User: A tryptophan on a helix marks the site where a nanobody (VHH) is modelled against a Pseudomonas 4Fe-4S Wbl-type domain-containing protein.

The target, possibly one domain of that protein, is: MSVTYLPLEAWNKHWKLDGLRVRCRLCGSAQCFTDAVAFSHALGCKARSLKAQYPGRELTSILHQKIQSGLS

The starting nanobody is: QLQLQESGPGLVKPSETLSLTCTVSGGSSSYSYYYYGWIRQPPGKGLEWIGHINYRGNPNYEPSLENRVTISVDTSKNQFSLKLSSVTAADTAVYYCARDSFDTDEFHRGQGTLVTVSS

Predicted starting complex, target first:
């Protein structure tokens, strides 16, 4: 039985990987994983947030926490 | 510039072993406190953590996969590997390798390689 890692599942709802890019599942806009700027959704995307979004950094933090918690 | 690159067969038959290698290039540090891991994304689905191995050789695997997965490191070749035995169609995914540092914010991943499990 797999254990759901809630932070990763929350990320999975909105984002996916596409090679070296991270892509919004709703509008299809993408940026390189290494981009330092906030994610830019297509006009009218319902996933757009008033707060700046950094899905690549978010994924890195999520995976880092999973790795570190499993080793403590 | 540090790069991670996945390599291995893109097609694997059911019941056989999926075997991938990640080659790390461009690094020049003697720093050795890394975690080496694998994640995957099945078509149309979300990312799944498969497991990792730390710099002391201690693995930690996703419980649903742990009886089928082995992650290994060969530091002399700057490589680490994934072996996933007894594959089924459910194991079809884009596989990404990743390296995380123990105490810094140095996380890197590859661009992914598609592995299809099919007769």
């Amino acid at each position: 039985m797999s254990v759901t890692y809630l932070p990763l599942e929350a990320w999975n709802k909105h984002w996916k990987l596409d090679g070296l890019r991270v892509r919004c599942r709703l509008c299809g806009s993408a940026q390189c994983f290494t981009d330092a700027v906030a994610f830019s959704h297509a006009l009218g995307c319902k996933a757009r947030s008033l707060k700046a979004q950094y899905p690549g950094r978010e994924l890195t933090s999520i995976l880092h926490q999973k790795i570190q918690s499993g080793l403590s | 510039q540090l790069q991670l690159q996945e390599s291995g067969p893109g097609l694997v038959k059911p019941s056989e072993t999926l075997s991938l290698t990640c080659t790390v290039s461009g690094g020049s540090s003697s720093y050795s406190y890394y975690y080496y891991g694998w994640i995957r994304q099945p078509p149309g689905k979300g990312l799944e953590w498969i497991g990792h191995i730390n710099y002391r050789g201690n693995p930690n695997y996703e419980p649903s996969l742990e009886n089928r997965v082995t992650i290994s490191v060969d530091t002399s070749k700057n490589q680490f590997s994934l072996k996933l035995s007894s594959v089924t169609a459910a194991d079809t995914a884009v596989y990404y390798c990743a390296r995380d540092s123990f105490d810094t914010d140095e996380f890197h991943r590859g661009q992914g390689t598609l592995v299809t499990v099919s007769s």

How do they meet?

Model: All structures and binding outcomes here come from computed predictions, not measurements. Numbering is sequential along each chain and follows no antibody scheme.

That tryptophan is target Trp11, which joins Leu17 and Leu59 around the binder's framework Leu47. Along a target helix, Thr60 and Leu63 meet binder Phe107, His64 hydrogen-bonds to binder Asp100, and Ile67, Gln68 and Leu71 support binder Tyr35. Each variant is made from and compared with the incumbent, the best design so far.

User: What happens with aspartate in place of Tyr35 in the binder's CDR1, plus tyrosine in place of Phe107 in CDR3?

Model: Predicted affinity decreases sharply. Both original rings rest on the target helix, and the variant has no reliable pose. Adding a charge and a hydroxyl beside hydrophobic side chains may be costly, but this pair cannot separate their effects.

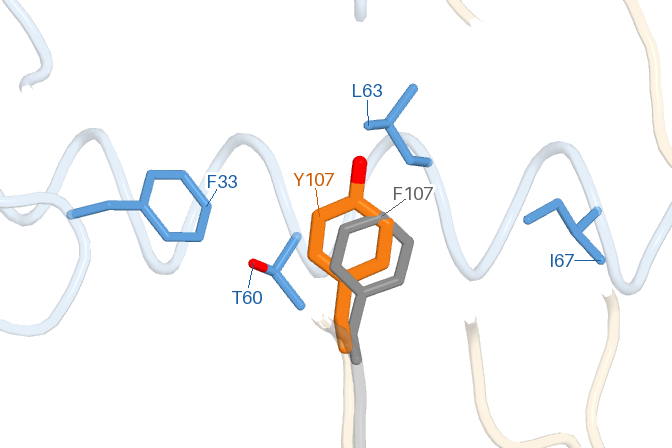
Tyrosine in place of Phe107 is overlaid on the earlier pose near target Phe33, Thr60, Leu63 and Ile67, with the old side chain gray, the new one orange and target residues blue. The close-ups each come from a single predicted structure, whose polar contacts are dashed; the text goes by what most predictions agree on, which may be fewer bonds.

User: And tryptophan in place of Asn54, in CDR2?

Model: It is predicted to be severely damaging. Asn54 lies against target Leu71, and with tryptophan the binder cannot be placed confidently. The bulky indole may simply lack room.

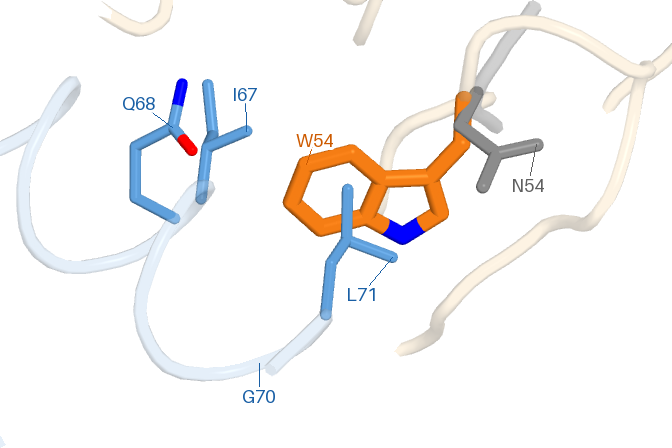
Tryptophan in place of Asn54 is overlaid on the earlier pose beside target Ile67, Gln68, Gly70 and Leu71.

User: What about proline in place of Tyr35, with valine in place of Phe102 in CDR3?

Model: Predicted binding is greatly reduced. Tyr35 covers target Ile67, Gln68 and Leu71, whereas Phe102 only grazes Gln68. That makes proline the likelier cause, though there is no dependable pose to check.

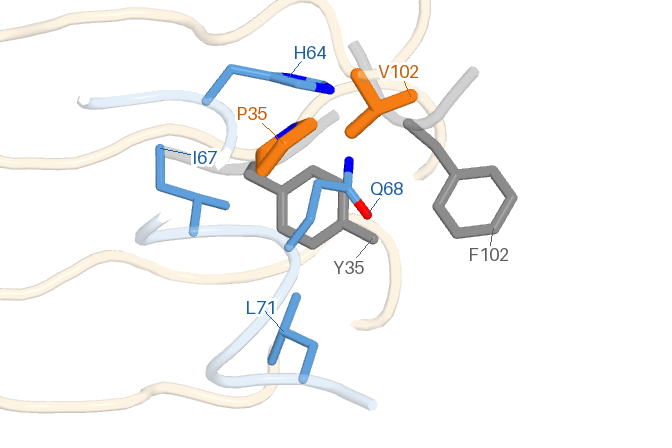
Proline in place of Tyr35 and valine in place of Phe102 are overlaid on the earlier pose near target His64, Ile67, Gln68 and Leu71.

User: What does proline in place of Tyr35 do alone?

Model: It is predicted to be strongly deleterious even without the valine, and the pose is again uncertain. Proline removes the aromatic surface that meets target Ile67 and Leu71, and it also constrains the backbone. Either could matter.

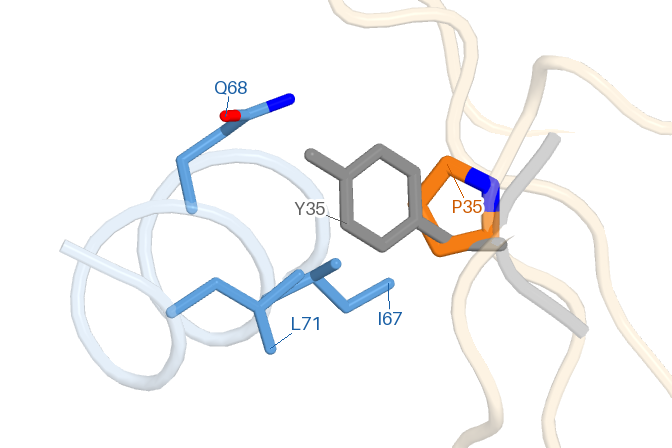
Proline in place of Tyr35 is overlaid on the earlier pose beside target Ile67, Gln68 and Leu71.

User: How about arginine in place of Tyr35 and glutamate in place of Asn54?

Model: Together they are expected to reduce affinity greatly. Both original residues touch target Leu71, and no trustworthy arrangement emerges for their replacements. A leucine is plausibly a poor neighbour for charged groups, although neither substitution is isolated here.

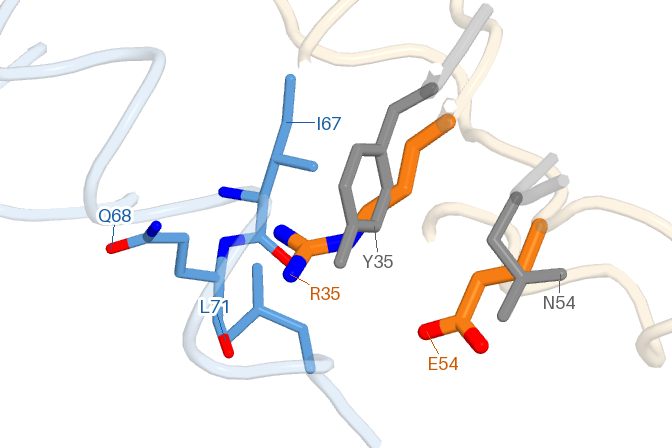
Arginine in place of Tyr35 and glutamate in place of Asn54 appear with target Ile67, Gln68 and Leu71.

User: And asparagine in place of Phe102?

Model: Predicted affinity increases, and this variant becomes the incumbent. Phenylalanine only brushes target Gln68, and asparagine touches His64 and Gln68 just as lightly. The gains are nearby: the backbone of binder Ser101 now hydrogen-bonds to Gln68, and binder Thr104 rests against His64. Exchanging a little-used ring for a small polar group may let CDR3 settle against the helix.

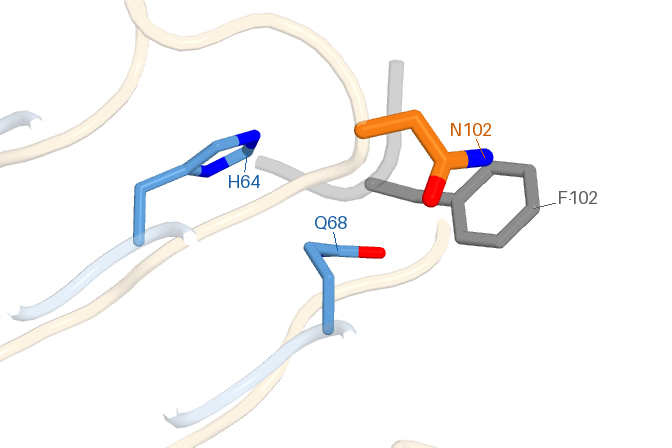
Asparagine in place of Phe102 is shown with target His64 and Gln68.

User: What does glutamate in place of Asn60, in CDR2, do?

Model: It is predicted to be roughly neutral, so the incumbent keeps Asn60. A hydrogen bond to the backbone of target Gly70 gives way to simple contact with that residue, suggesting that the bond is dispensable.

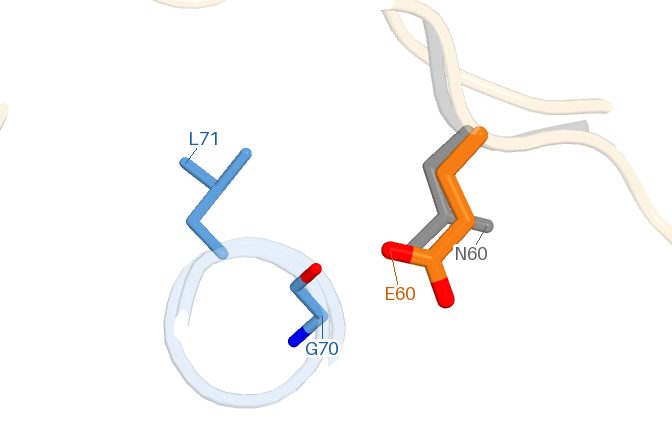
Glutamate in place of Asn60 is shown beside target Gly70 and Leu71.

User: What about aspartate in place of Tyr35 with isoleucine in place of Asn102?

Model: The pair is predicted to be highly damaging. In the incumbent, Tyr35 leans on target Ile67 while Asn102 skims His64 and Gln68, and the variant's contacts cannot be assigned reliably. Losing the ring is the likelier explanation, but isoleucine may contribute.

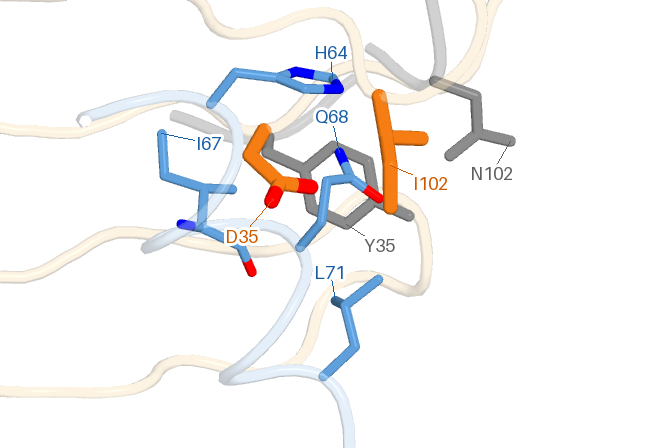
Aspartate in place of Tyr35 and isoleucine in place of Asn102 are overlaid on the earlier pose near target His64, Ile67, Gln68 and Leu71.

User: And asparagine in place of Ser101, in CDR3?

Model: Predicted binding is reduced, so serine stays. Its backbone hydrogen-bonds to target Gln68, whereas asparagine makes no consistent contact. Because the lost bond belongs to the main chain, the larger side chain probably acts indirectly, by shifting the loop.

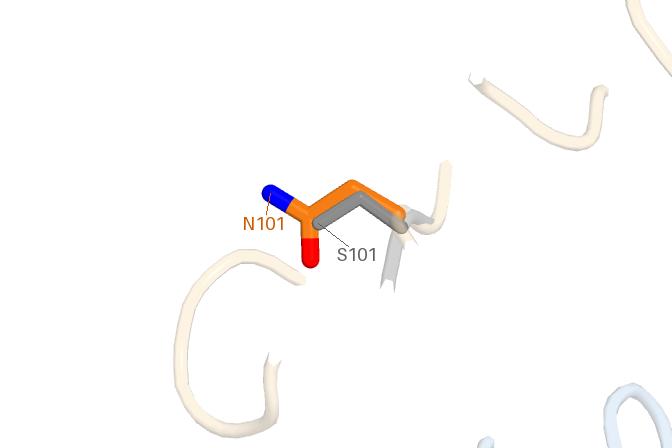
Asparagine in place of Ser101 is shown with no target residue near enough to draw.

User: What happens in CDR2 with phenylalanine in place of His52 and arginine in place of Asn60?

Model: The combination is predicted to be beneficial, and both substitutions enter the incumbent. Phe52 meets target Ile67, as histidine does, but offers a more hydrophobic ring. Arg60 keeps the hydrogen bond to the target's Gly70 backbone and adds packing against Gly70 and Leu71.

Elsewhere, binder Gln41 gains contact with target Lys16 and binder Gln111 with target Gly19, while binder Leu47 loses target Leu8. Better coverage of the helix could explain the gain, but neither substitution can take the credit alone.

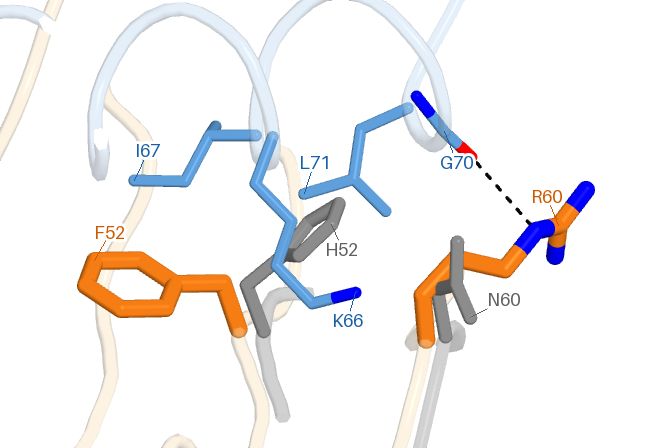
Phenylalanine in place of His52 and arginine in place of Asn60 appear with target Lys66, Ile67, Gly70 and Leu71.

User: And tyrosine in place of that Arg60?

Model: This is expected to enhance affinity, and Tyr60 is carried forward. It gives up the hydrogen bond to target Gly70 but still lies against Gly70 and Leu71, and it now both touches and hydrogen-bonds to target Lys66. Tyrosine plausibly suits this spot because its ring covers nonpolar surface while its hydroxyl can take a polar partner.

In the binder framework, Glu62 gains a hydrogen bond to the backbone of target Val3, and Pro63 and Ser64 meet target Val3 and Ser2, respectively. Binder Gln41 loses its contact with Lys16.

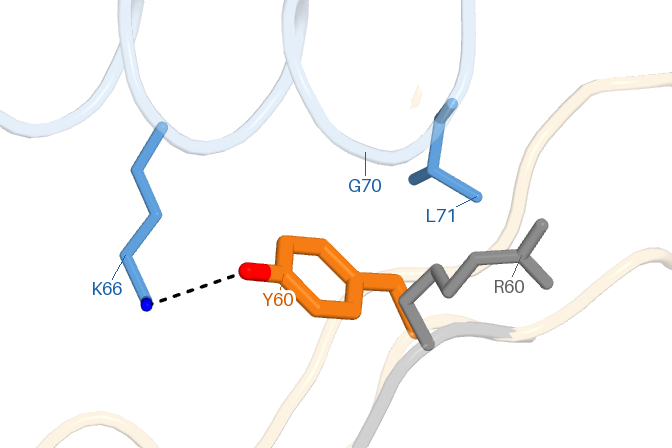
Tyrosine in place of Arg60 is shown with target Lys66, Gly70 and Leu71.

User: How about aspartate in place of Ser101 plus tyrosine in place of Phe107?

Model: Predicted affinity decreases steeply. In this incumbent the Ser101 backbone bonds to target His64, and Phe107 sits on target Thr60 and Leu63. The variant lacks a credible pose, so either CDR3 contact, or both, could be disturbed.

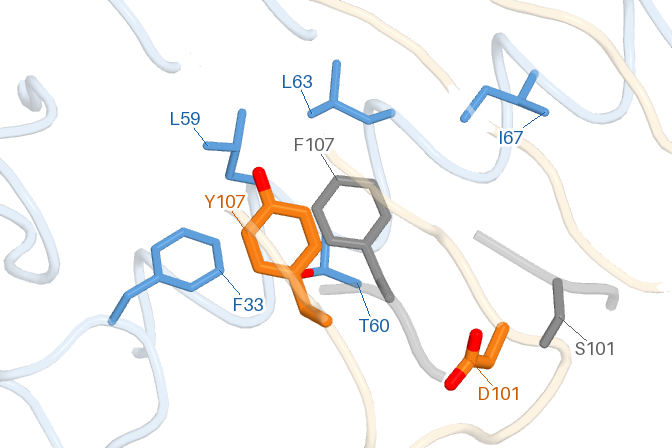
Aspartate in place of Ser101 and tyrosine in place of Phe107 are overlaid on the earlier pose near target Phe33, Leu59, Thr60, Leu63 and Ile67.

User: What about glutamate in place of Tyr35, with serine in place of Asp103 in CDR3?

Model: This variant is predicted to be severely deleterious. Asp103 hardly reaches target His64, whereas Tyr35 spans target Ile67, Gln68 and Leu71. The new contacts are unresolved, but a carboxylate replacing that ring seems the more probable cause.

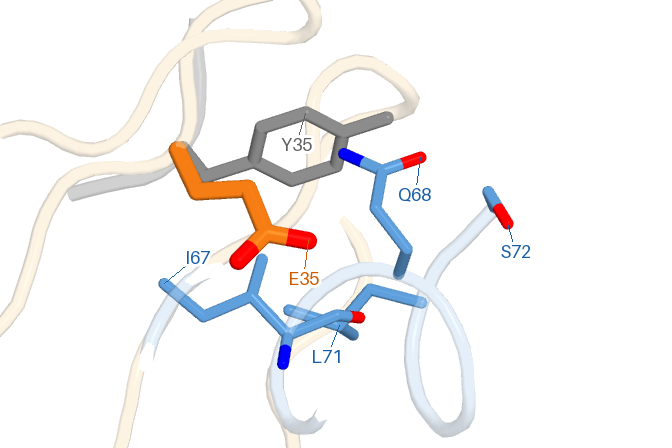
Glutamate in place of Tyr35 is overlaid on the earlier pose beside target Ile67, Gln68, Leu71 and Ser72.

User: What does tyrosine in place of Phe107 do by itself?

Model: It is expected to reduce affinity drastically. A single added hydroxyl on the ring beside target Thr60 and Leu63 leaves the binder without a reliable placement. The space may be too tight, or may bury the hydroxyl without a partner. This substitution could be enough to explain both earlier pairs containing it, though that does not clear their other substitutions.

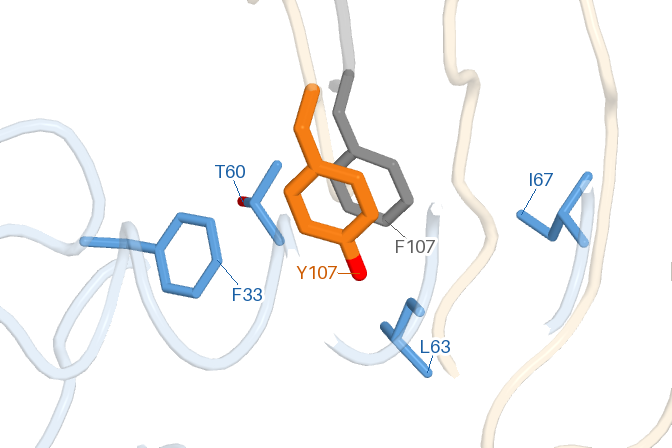
Tyrosine in place of Phe107 is overlaid on the earlier pose near target Phe33, Thr60, Leu63 and Ile67.

User: And asparagine in place of Thr104, in CDR3?

Model: Predicted binding is essentially unchanged, and the incumbent retains threonine. Asparagine loses the packing against target His64, and binder Ser101 loses its bond to that residue. Binder Glu62 and Pro63 also lose their contacts with target Val3. The contacts do not explain why this costs so little.

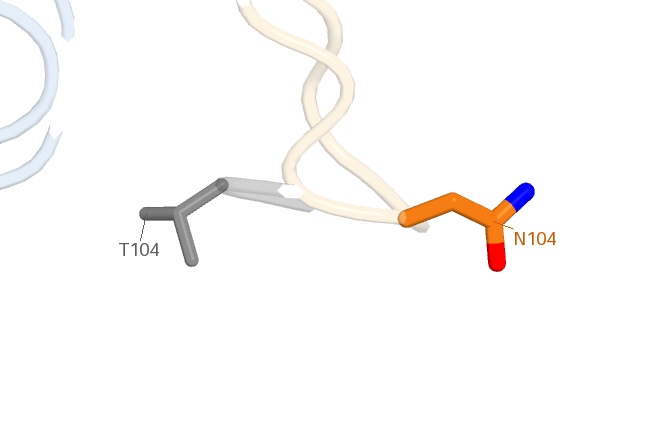
Asparagine in place of Thr104 is shown with the old binder overlaid on the new pose and no target residue near enough to draw.

User: What about phenylalanine in place of Tyr35?

Model: It is predicted to be tolerated, with no clear gain, so Tyr35 stays. Phenylalanine covers the same target residues, Ile67, Gln68 and Leu71, although binder Pro63 loses touch with target Val3. Set beside the proline and charged variants, this suggests that the ring matters and the hydroxyl is optional.

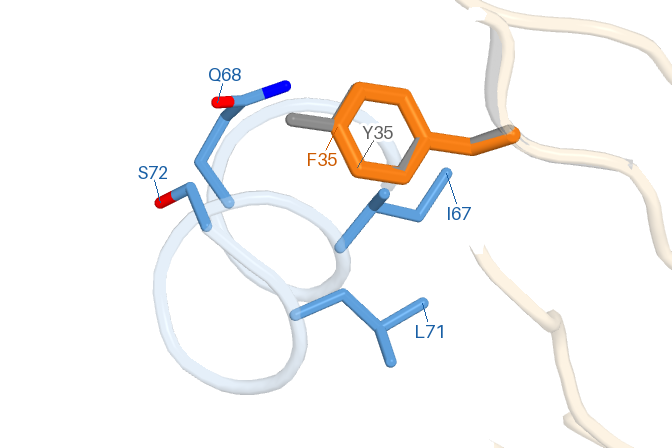
Phenylalanine in place of Tyr35 appears with target Ile67, Gln68, Leu71 and Ser72.

User: And serine in place of Phe107?

Model: Predicted binding is heavily reduced, and the incumbent stands. No dependable pose emerges, but serine is presumably too small and polar to cover target Thr60 and Leu63. Together with the tyrosine result, this points to a snug, nonpolar site.

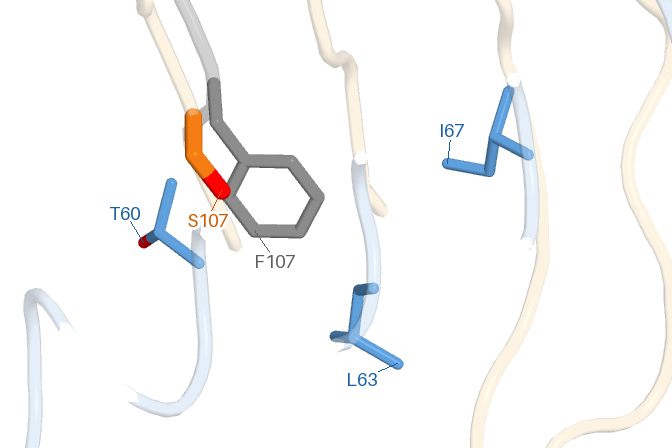
Serine in place of Phe107 is overlaid on the earlier pose beside target Thr60, Leu63 and Ile67.

User: Which design is best overall?

Model: It carries phenylalanine in place of His52, tyrosine in place of Asn60 and asparagine in place of Phe102. Predicted binding is greatly improved over the start, and the interface is modelled with confidence.

Its sequence is: QLQLQESGPGLVKPSETLSLTCTVSGGSSSYSYYYYGWIRQPPGKGLEWIGFINYRGNPYYEPSLENRVTISVDTSKNQFSLKLSSVTAADTAVYYCARDSNDTDEFHRGQGTLVTVSS

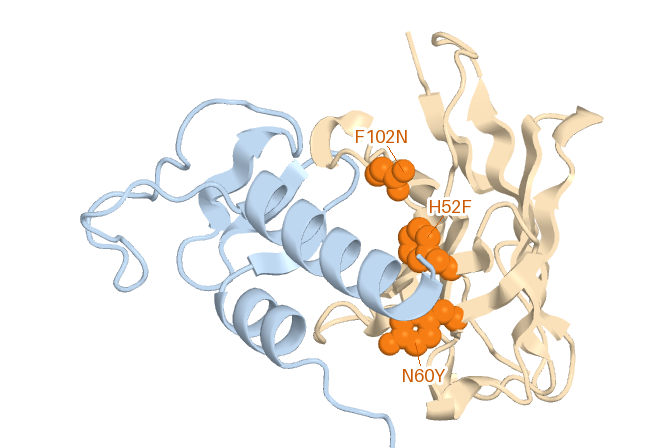
The whole final complex shows the target in pale blue and the binder in pale orange, with side chains that differ from the start as orange spheres.

User: What does this target want from a binder?

Model: The predictions favor aromatic side chains along the target helix from Thr60 to Leu71. On the binder, that means phenylalanine at 107, tyrosine or phenylalanine at 35, and tyrosine at 60 to reach target Lys66. Phenylalanine fits at 52, though its separate contribution is unknown. In CDR3, they favor serine over asparagine at 101 and asparagine over phenylalanine at 102, while 104 accepts threonine or asparagine.

The modelled interface also includes hydrophobic Leu47 of the binder against target Trp11, binder Asp100 bonded to target His64, and binder Gln41 and Arg109 bonded to the target backbone. No variant tests these positions.

The predictions argue against tyrosine or serine at binder position 107, tryptophan at 54 and proline at 35. Charge at 35 also looks unfavorable, although it appears only alongside other substitutions.